# An antibody Fv modelled against a Rhizobium Tol-pal system-associated acyl-CoA thioesterase

The surface covered by this antibody Fv consisted of β-strands and adjoining loops of the Rhizobium Tol-pal system-associated acyl-CoA thioesterase, with hydrophobic side chains lying among acidic and basic ones. All structures and binding outcomes described here were computed, and none was measured.

Target sequence: MTSIEIPISGEITERVHRLTQRVYYEDTDFSGAVYHARYLHFMERARTDYFRCLGIIQSAVFDGPDGGLAFMVHRMEIDFKSPARMDDLVTVITRTQMAHGAKVIVDQEIWRDEQLLVAARVAIAVINRNGRPRRLPAELVKLLLG

Starting Fv: VH: EVKLLESGPGLVQPSQTLSLTCTVSGFSLTSYIMSWVRQPPGKGLEWIAAIKTSGTLLYNSALKSRLSINRDTSKSQVFLKMNSLQTEDTAIYFCTRLEKIISEYYWGPGTMVTVSS VL: DIQMTQSPPSLSASLGDKVTITCQASQDVDSNVAWYQQKPGKAPRQLIRYASLQALGTPSRFSGSGSGRDFSFSISNVASEDIASYYCLQDYSLYTFGAGTKLEIK

Backbone model:
Amino acid sequence: MTSIEIPISGEITERVHRLTQRVYYEDTDFSGAVYHARYLHFMERARTDYFRCLGIIQSAVFDGPDGGLAFMVHRMEIDFKSPARMDDLVTVITRTQMAHGAKVIVDQEIWRDEQLLVAARVAIAVINRNGRPRRLPAELVKLLLG
Amino acid sequence: EVKLLESGPGLVQPSQTLSLTCTVSGFSLTSYIMSWVRQPPGKGLEWIAAIKTSGTLLYNSALKSRLSINRDTSKSQVFLKMNSLQTEDTAIYFCTRLEKIISEYYWGPGTMVTVSS
Amino acid sequence: DIQMTQSPPSLSASLGDKVTITCQASQDVDSNVAWYQQKPGKAPRQLIRYASLQALGTPSRFSGSGSGRDFSFSISNVASEDIASYYCLQDYSLYTFGAGTKLEIK
């Protein structure tokens, strides 16, 4: 019997990160539909794994030189188009729209099969350990833009 | 780097069979829907056929009786055959990669096919 | 098969104008419509997918909207490089292109 190897952090193909996630009982309200705030959690997990797949380990860069580096969401624009439901298998799509200066913008989508459920644009501030804006090192810009 | 390149006979005679090849690189044919689209000179785009990742074949209903699409995944090639050519089949034929959940699309440069005696 | 009725067949615009192109599907296709740009002698380029999502690299002046059967594509602040033919595509069931709209700058 051949086992299927599924990357725990998802994978990047052609500058797009894909992470498959199952909807669990804890994600839903009484009706069995996903409570809208849970989509933010799905997207956060996907952003974390996106950066990991790029080679950006957030704990390591936080402890890094020049006062450290962290990513902080400061704005999200979200369209909730259709609900996910208990036991659904959804795919979270993440890609960098822009990375420049102390700012990263990522576009994220949540799909069930060929149906778009959620679309979002996430603006991320780049900060040091003291919470002050910090410019992205050129190496990180290169990783983020592909 | 993703690349698609069509090749074909250029000039063919009416009633003959058209055979086109799309050679791809930079991705696996089992991961994406591959499609053929044609464009007669001065006219619009017409979808012809597709092969899904599963191997399922899709055809434009108006052309279906004359069409055959297949692939050789080991050679990274997609093939199109069209029987009983007529002058109205003169067009640029494009190979294209489709996936509904996709952030990037790809089209080949197209190959001109002229059906004339 | 699903038919896509695209209008207008041609447009003349001045630089800086906003133009709108429409497509109507013969049946409900949800949001399964894409918009393509084709410059003379070139392969088509996708600008909009899933009715309103920009394809990678699409300038912000290109937008799409609609669901169900009625779809619109707009170019704000038309530039000379926008001289092209534009096509809608439904991918809900099989694939169908609209007849196209040729944009010219006067």

Residues are numbered sequentially along each chain, without an antibody numbering scheme. Binder residues carry the prefix VH or VL, and unprefixed residues belong to the target.

In the starting model, VH I101 lay against I93 and W111, while VL Y50 and VL L53 covered L116. Salt bridges joined VH R97 to E14, VH K100 to E114, VH E104 to R15 and VL R49 to E109. Each trial modified the current lead, initially the starting Fv, and was compared with it.

## The CDR-H3 tip

Trial 1 combined VH I33T and VH I101M, after which predicted binding improved. VH position 33, in CDR-H1, made no consistent target contact with either side chain. At VH position 101, methionine kept the isoleucine's contacts with I93 and W111, and the neighbouring VH I102 newly settled against I93 and R95. A flexible, unbranched side chain may have let the loop sit more closely, although the two substitutions were not tested separately. Both were carried forward.

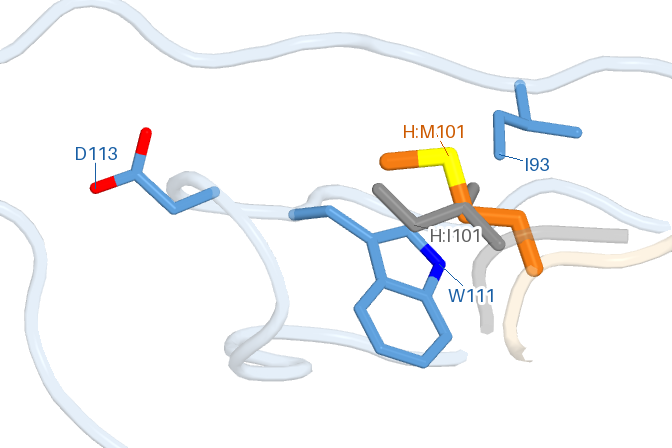
VH I101M beside target I93, W111 and D113, with the old side chain in gray, the new one in orange and target residues in blue. Each close-up shows one of several predicted models, with close polar atoms joined by dashes; the description keeps to bonds found in a majority of the models.

Trial 2 introduced VH I102M, which according to the model likely enhanced binding. Isoleucine had contacted I93, R95 and E109; methionine retained these and extended to D107, while VL L53 eased away from L116. The longer chain plausibly suited a surface where a hydrophobic residue adjoined the aliphatic stems of charged ones. This variant became the current lead.

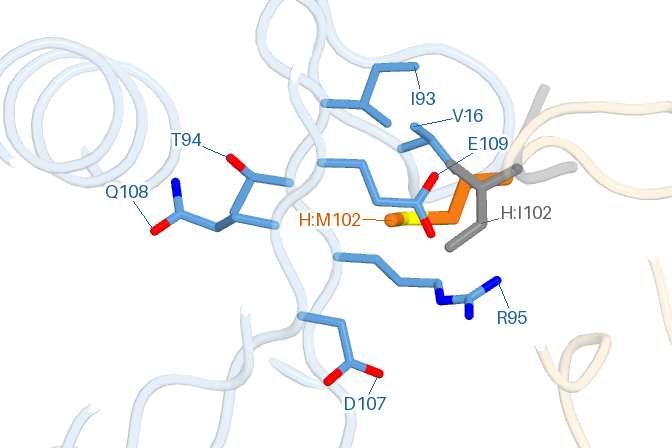
VH I102M with target I93, R95, D107 and E109.

## Contacts around E14 and E114

Trial 3 paired VH R97N with VL Y50F and was expected to weaken binding greatly. VH R97, at the base of CDR-H3, had formed a salt bridge with E14. VL Y50, in CDR-L2, had rested on W111 and L116 and hydrogen-bonded to the L116 backbone. The substitutions removed a charge and a hydroxyl group, but the variant could not be placed reliably on the target, so their effects were unresolved. Neither was kept.

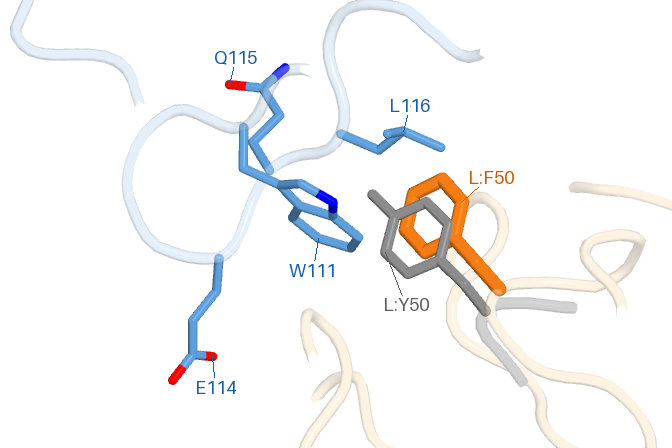
VL Y50F with target W111, E114, Q115 and L116.

In trial 4, the VH R97N and VH E104L variant was predicted to be a far weaker binder than the current lead. Again no dependable binding arrangement emerged. VH E104 had only grazed E14 in that lead, whereas VH R97 had paired with it. The recurrence of VH R97N cast suspicion on the lost salt bridge without excluding a cost from the leucine. The pair was discarded.

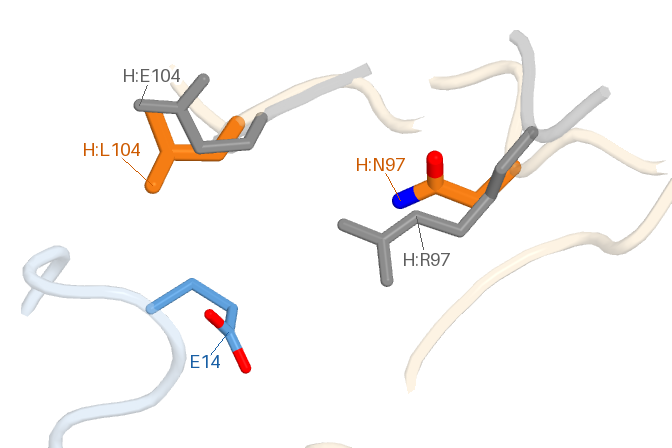
VH E104L and VH R97N near target E14.

In trial 5, VH K100N was expected to lower affinity for the target. Lysine had lain along W111 and E114 and formed a salt bridge with the latter, while asparagine merely brushed W111. The shorter, neutral side chain apparently supplied neither the reach nor the charge suited to this acidic loop, and lysine was retained.

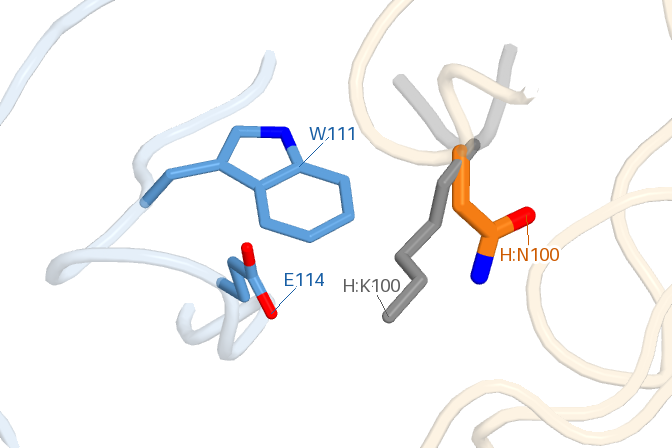
VH K100N with target W111 and E114.

In trial 6, it seemed from the model that the VH Y106D variant bound less strongly than the current lead. The tyrosine, at the end of CDR-H3, had made only marginal contact with E14. Aspartate placed a negative charge near that glutamate, and the hydrogen bond from VH S103 to R18 disappeared. Charge repulsion was a likely cause, and the substitution was dropped.

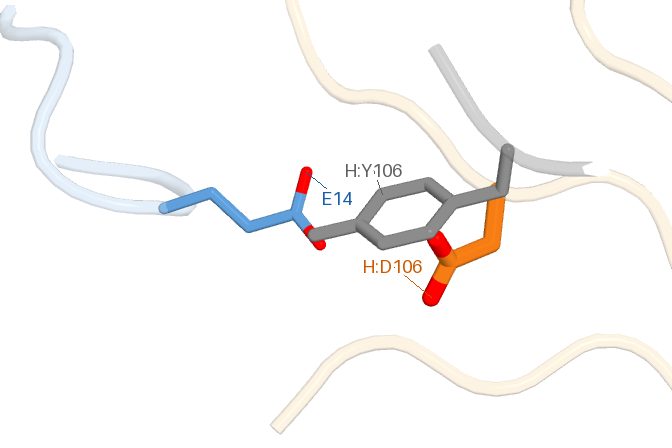
VH Y106D near target E14.

Trial 7 combined VH K100H and VH M102K, after which predicted binding fell sharply. Histidine lost the lysine's contacts with W111 and E114. At VH position 102, the packing across I93, R95, D107 and E109 gave way to a backbone hydrogen bond with R18. In the shifted pose, VH E104 paired with R95 and VL L53 returned to L116, while VH S103 lost R18. The gains apparently did not offset the losses, though neither substitution could be singled out. The lead was unchanged.

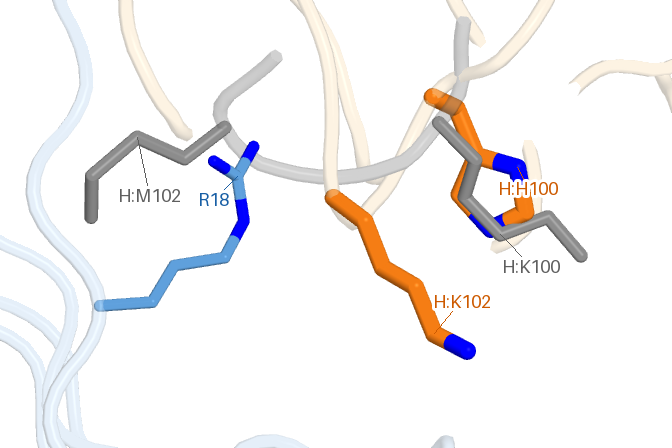
VH M102K and VH K100H with target R18, the earlier binder being superimposed on the new pose.

## The VL side of the interface

Trial 8 introduced VL N32M and VL R49P, which by the model's account likely diminished binding severely. VL N32, in CDR-L1, had scarcely reached E114, while VL R49, a framework residue preceding CDR-L2, had formed a salt bridge with E109. Proline removed that charge and could also have distorted the backbone, but no trustworthy complex was obtained in which to distinguish the effects. Both were set aside.

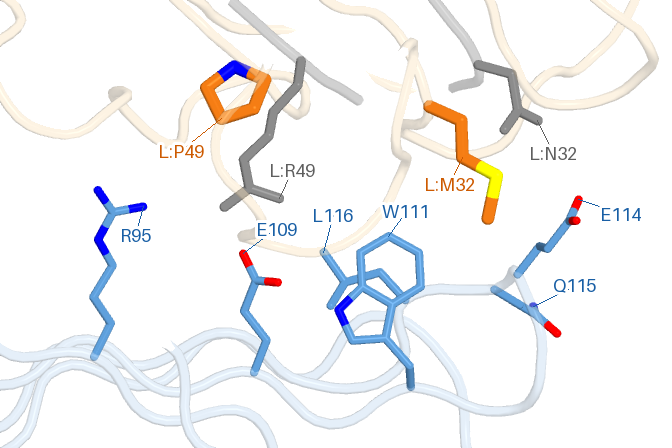
VL R49P and VL N32M with target R95, E109, W111, E114 and L116.

In trial 9, VL R49H alone was expected to weaken binding greatly. The salt bridge with E109 dwindled to a glancing contact. Histidine is shorter than arginine and mostly uncharged at neutral pH, which suggested that this position needed a long, positive side chain, as was also consistent with the proline variant. Arginine was retained.

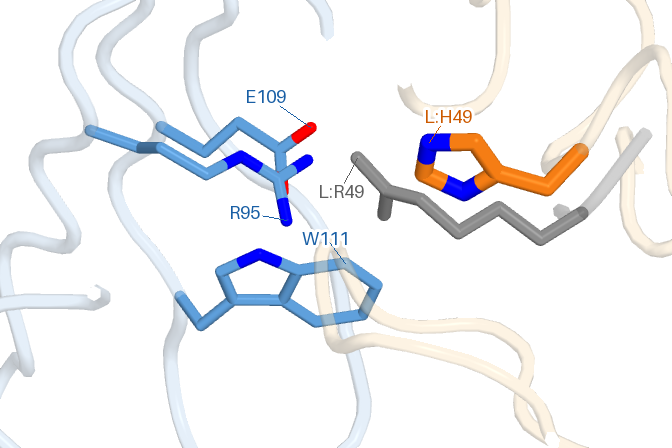
VL R49H with target R95, E109 and W111.

In trial 10, the VL L53I variant was predicted to bind about as well as the current lead. Both isomers sat at the fringe of E109 and L116, so moving the side-chain branch probably had little packing to disturb. The lead kept its leucine.

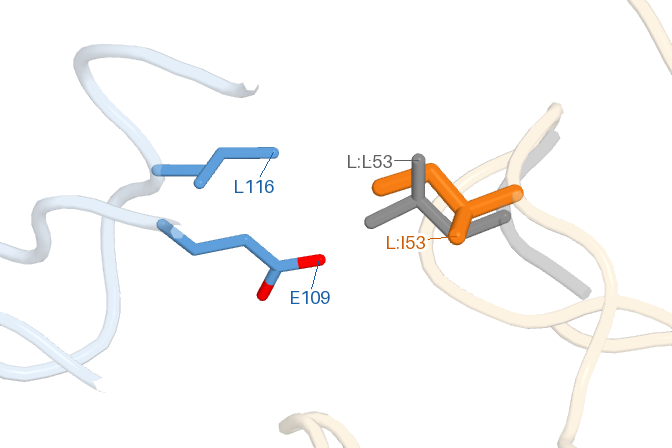
VL L53I with target E109 and L116.

## The CDR-H3 flanks and neighbouring contacts

In trial 11, VH S103R was expected to raise affinity for the target. Serine had hydrogen-bonded to R18; arginine instead lay against E114 and hydrogen-bonded to its backbone, and VL L53 regained its packing on L116. A long hydrogen-bond donor plausibly suited this acidic loop, although no salt bridge was seen. The variant became the current lead, in an adjusted pose where VH E104 paired with R95 and VH M102 rested on V16 and I93.

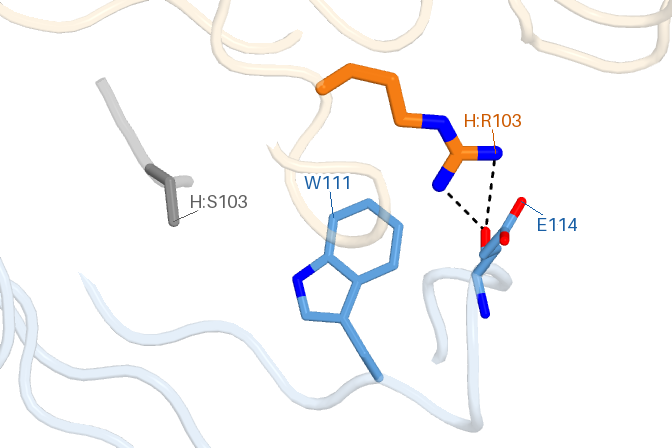
VH S103R with target W111 and E114, the earlier binder being superimposed on the new pose.

In trial 12, the VH E104P variant appeared in the model to bind far less strongly than the current lead. The salt bridge with R95 vanished, and proline lay against E14 instead. VH V2 lost its contact with E14, while VH M102 gained one with Q108. Loss of the charge pair, perhaps compounded by proline's constraint on the loop, offered an explanation. The substitution was not adopted.

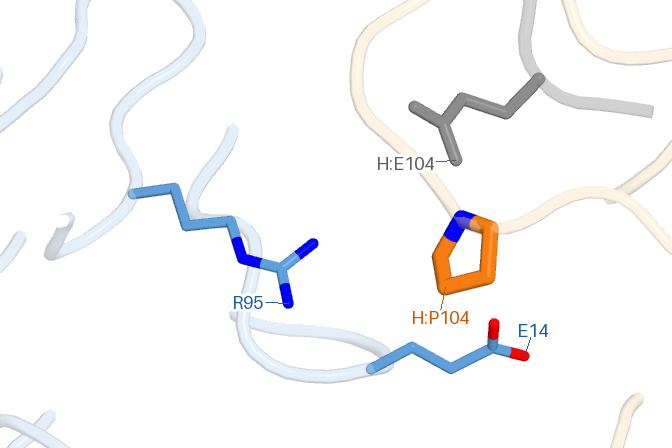
VH E104P with target E14 and R95, the earlier binder being superimposed on the new pose.

Trial 13 introduced VH E99S, after which predicted binding was reduced. Glutamate had only skimmed R18, and serine made no lasting contact. So small a change in contacts did not explain the result, though longer-range attraction to R18 may have mattered. Glutamate was kept.

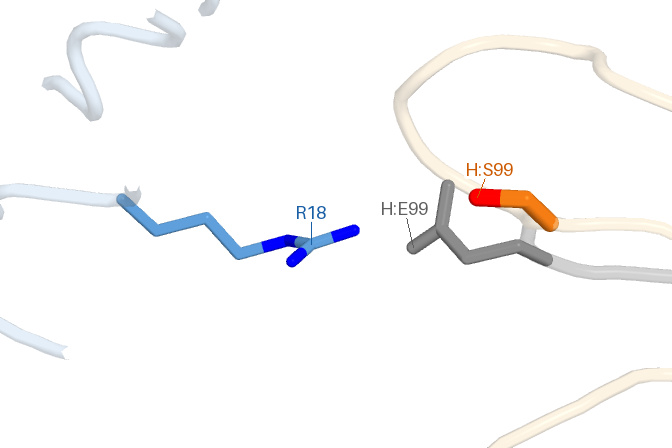
VH E99S near target R18.

Trial 14 combined VH M102V and VL Y50R, which the model indicated likely diminished binding greatly. Valine kept methionine's contact with I93 but exchanged V16 for W111. Arginine kept tyrosine's contact with W111 but left L116. Elsewhere, VH R103 formed a salt bridge with E114, VH Y106 met E14 and VL L56 met R15. Poorer coverage of the hydrophobic surface may have outweighed these additions, but the cost could not be divided between the substitutions. Neither was carried forward.

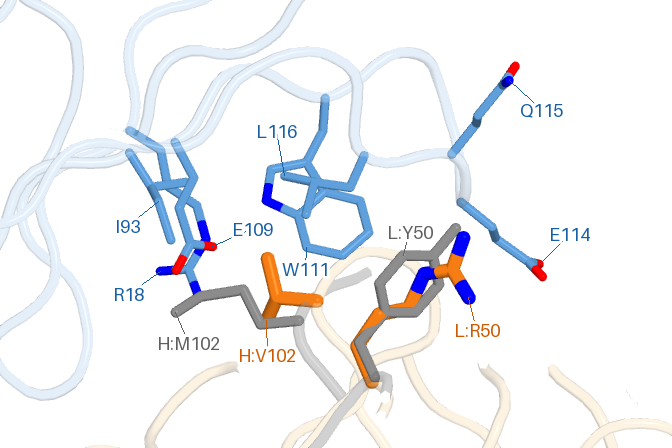
VH M102V and VL Y50R with target I93, W111 and L116.

In trial 15, VH E104K was expected to weaken binding. The charge reversal abolished the salt bridge with R95 and left lysine only lightly touching E14, while VH M102 again picked up Q108. Together with the proline result, this suggested that the pose favored an acid opposite R95. The lead was unchanged.

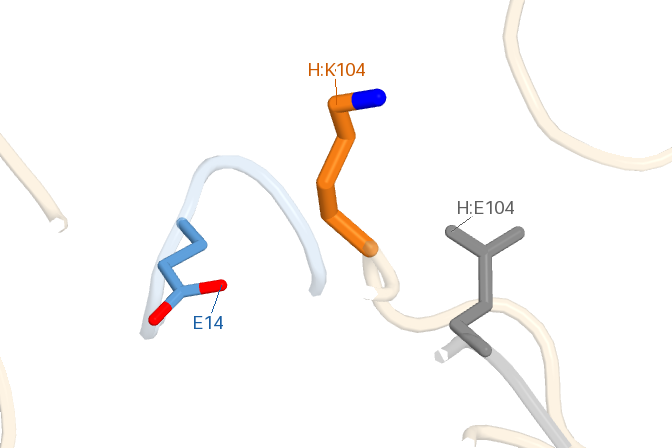
VH E104K near target E14, the earlier binder being superimposed on the new pose.

In trial 16, the VH R97Q variant was predicted to be a weaker binder than the current lead. The salt bridge with E14 was lost, and glutamine found no stable target contact. This single substitution supported a role for the positive charge, in keeping with both variants containing VH R97N. Arginine was retained.

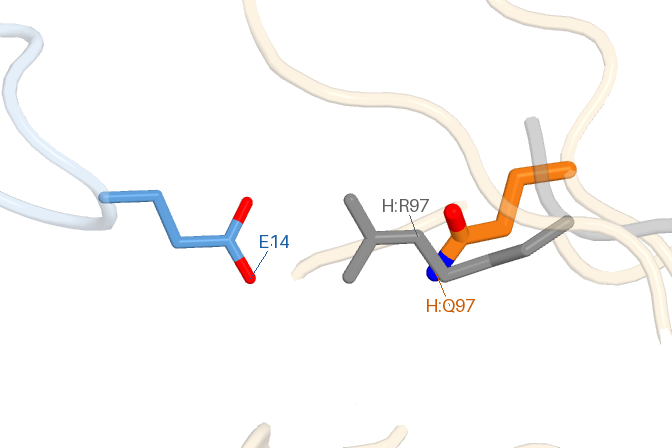
VH R97Q near target E14.

## The resulting complex

The best design overall was that of trial 11, carrying VH I33T, VH I101M, VH I102M and VH S103R. It was predicted to bind far better than the starting Fv, with a confidently modelled interface.

Final Fv: VH: EVKLLESGPGLVQPSQTLSLTCTVSGFSLTSYTMSWVRQPPGKGLEWIAAIKTSGTLLYNSALKSRLSINRDTSKSQVFLKMNSLQTEDTAIYFCTRLEKMMREYYWGPGTMVTVSS VL: DIQMTQSPPSLSASLGDKVTITCQASQDVDSNVAWYQQKPGKAPRQLIRYASLQALGTPSRFSGSGSGRDFSFSISNVASEDIASYYCLQDYSLYTFGAGTKLEIK

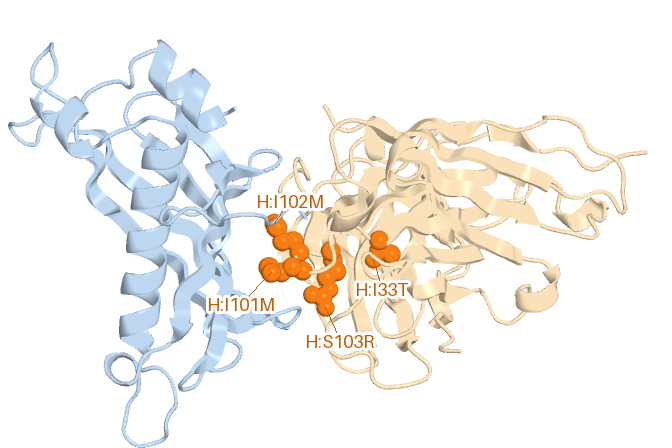
The whole final complex, with the target in pale blue, the binder in pale orange and side chains differing from the start as orange spheres.

## What the target wants from a binder

The predictions favored hydrophobic coverage of the strands. Flexible methionines served at VH M101, on T91 and W111, and at VH M102, on V16 and I93, though only the latter was tested alone. VL Y50 covered W111 and L116, but was likewise never varied by itself. The more peripheral VL position 53 accepted leucine or isoleucine.

Around this patch, the predictions favored complementary charges: long, positive side chains at VH R97 for E14, VH K100 for E114 and VL R49 for E109, and an acid at VH E104 for R95. They also preferred arginine to serine at VH position 103, against the E114 loop, and glutamate to serine at VH position 99, near R18. They argued against shortening and neutralizing the basic side chains, placing an acid beside E14, or replacing VH E104 with lysine or proline.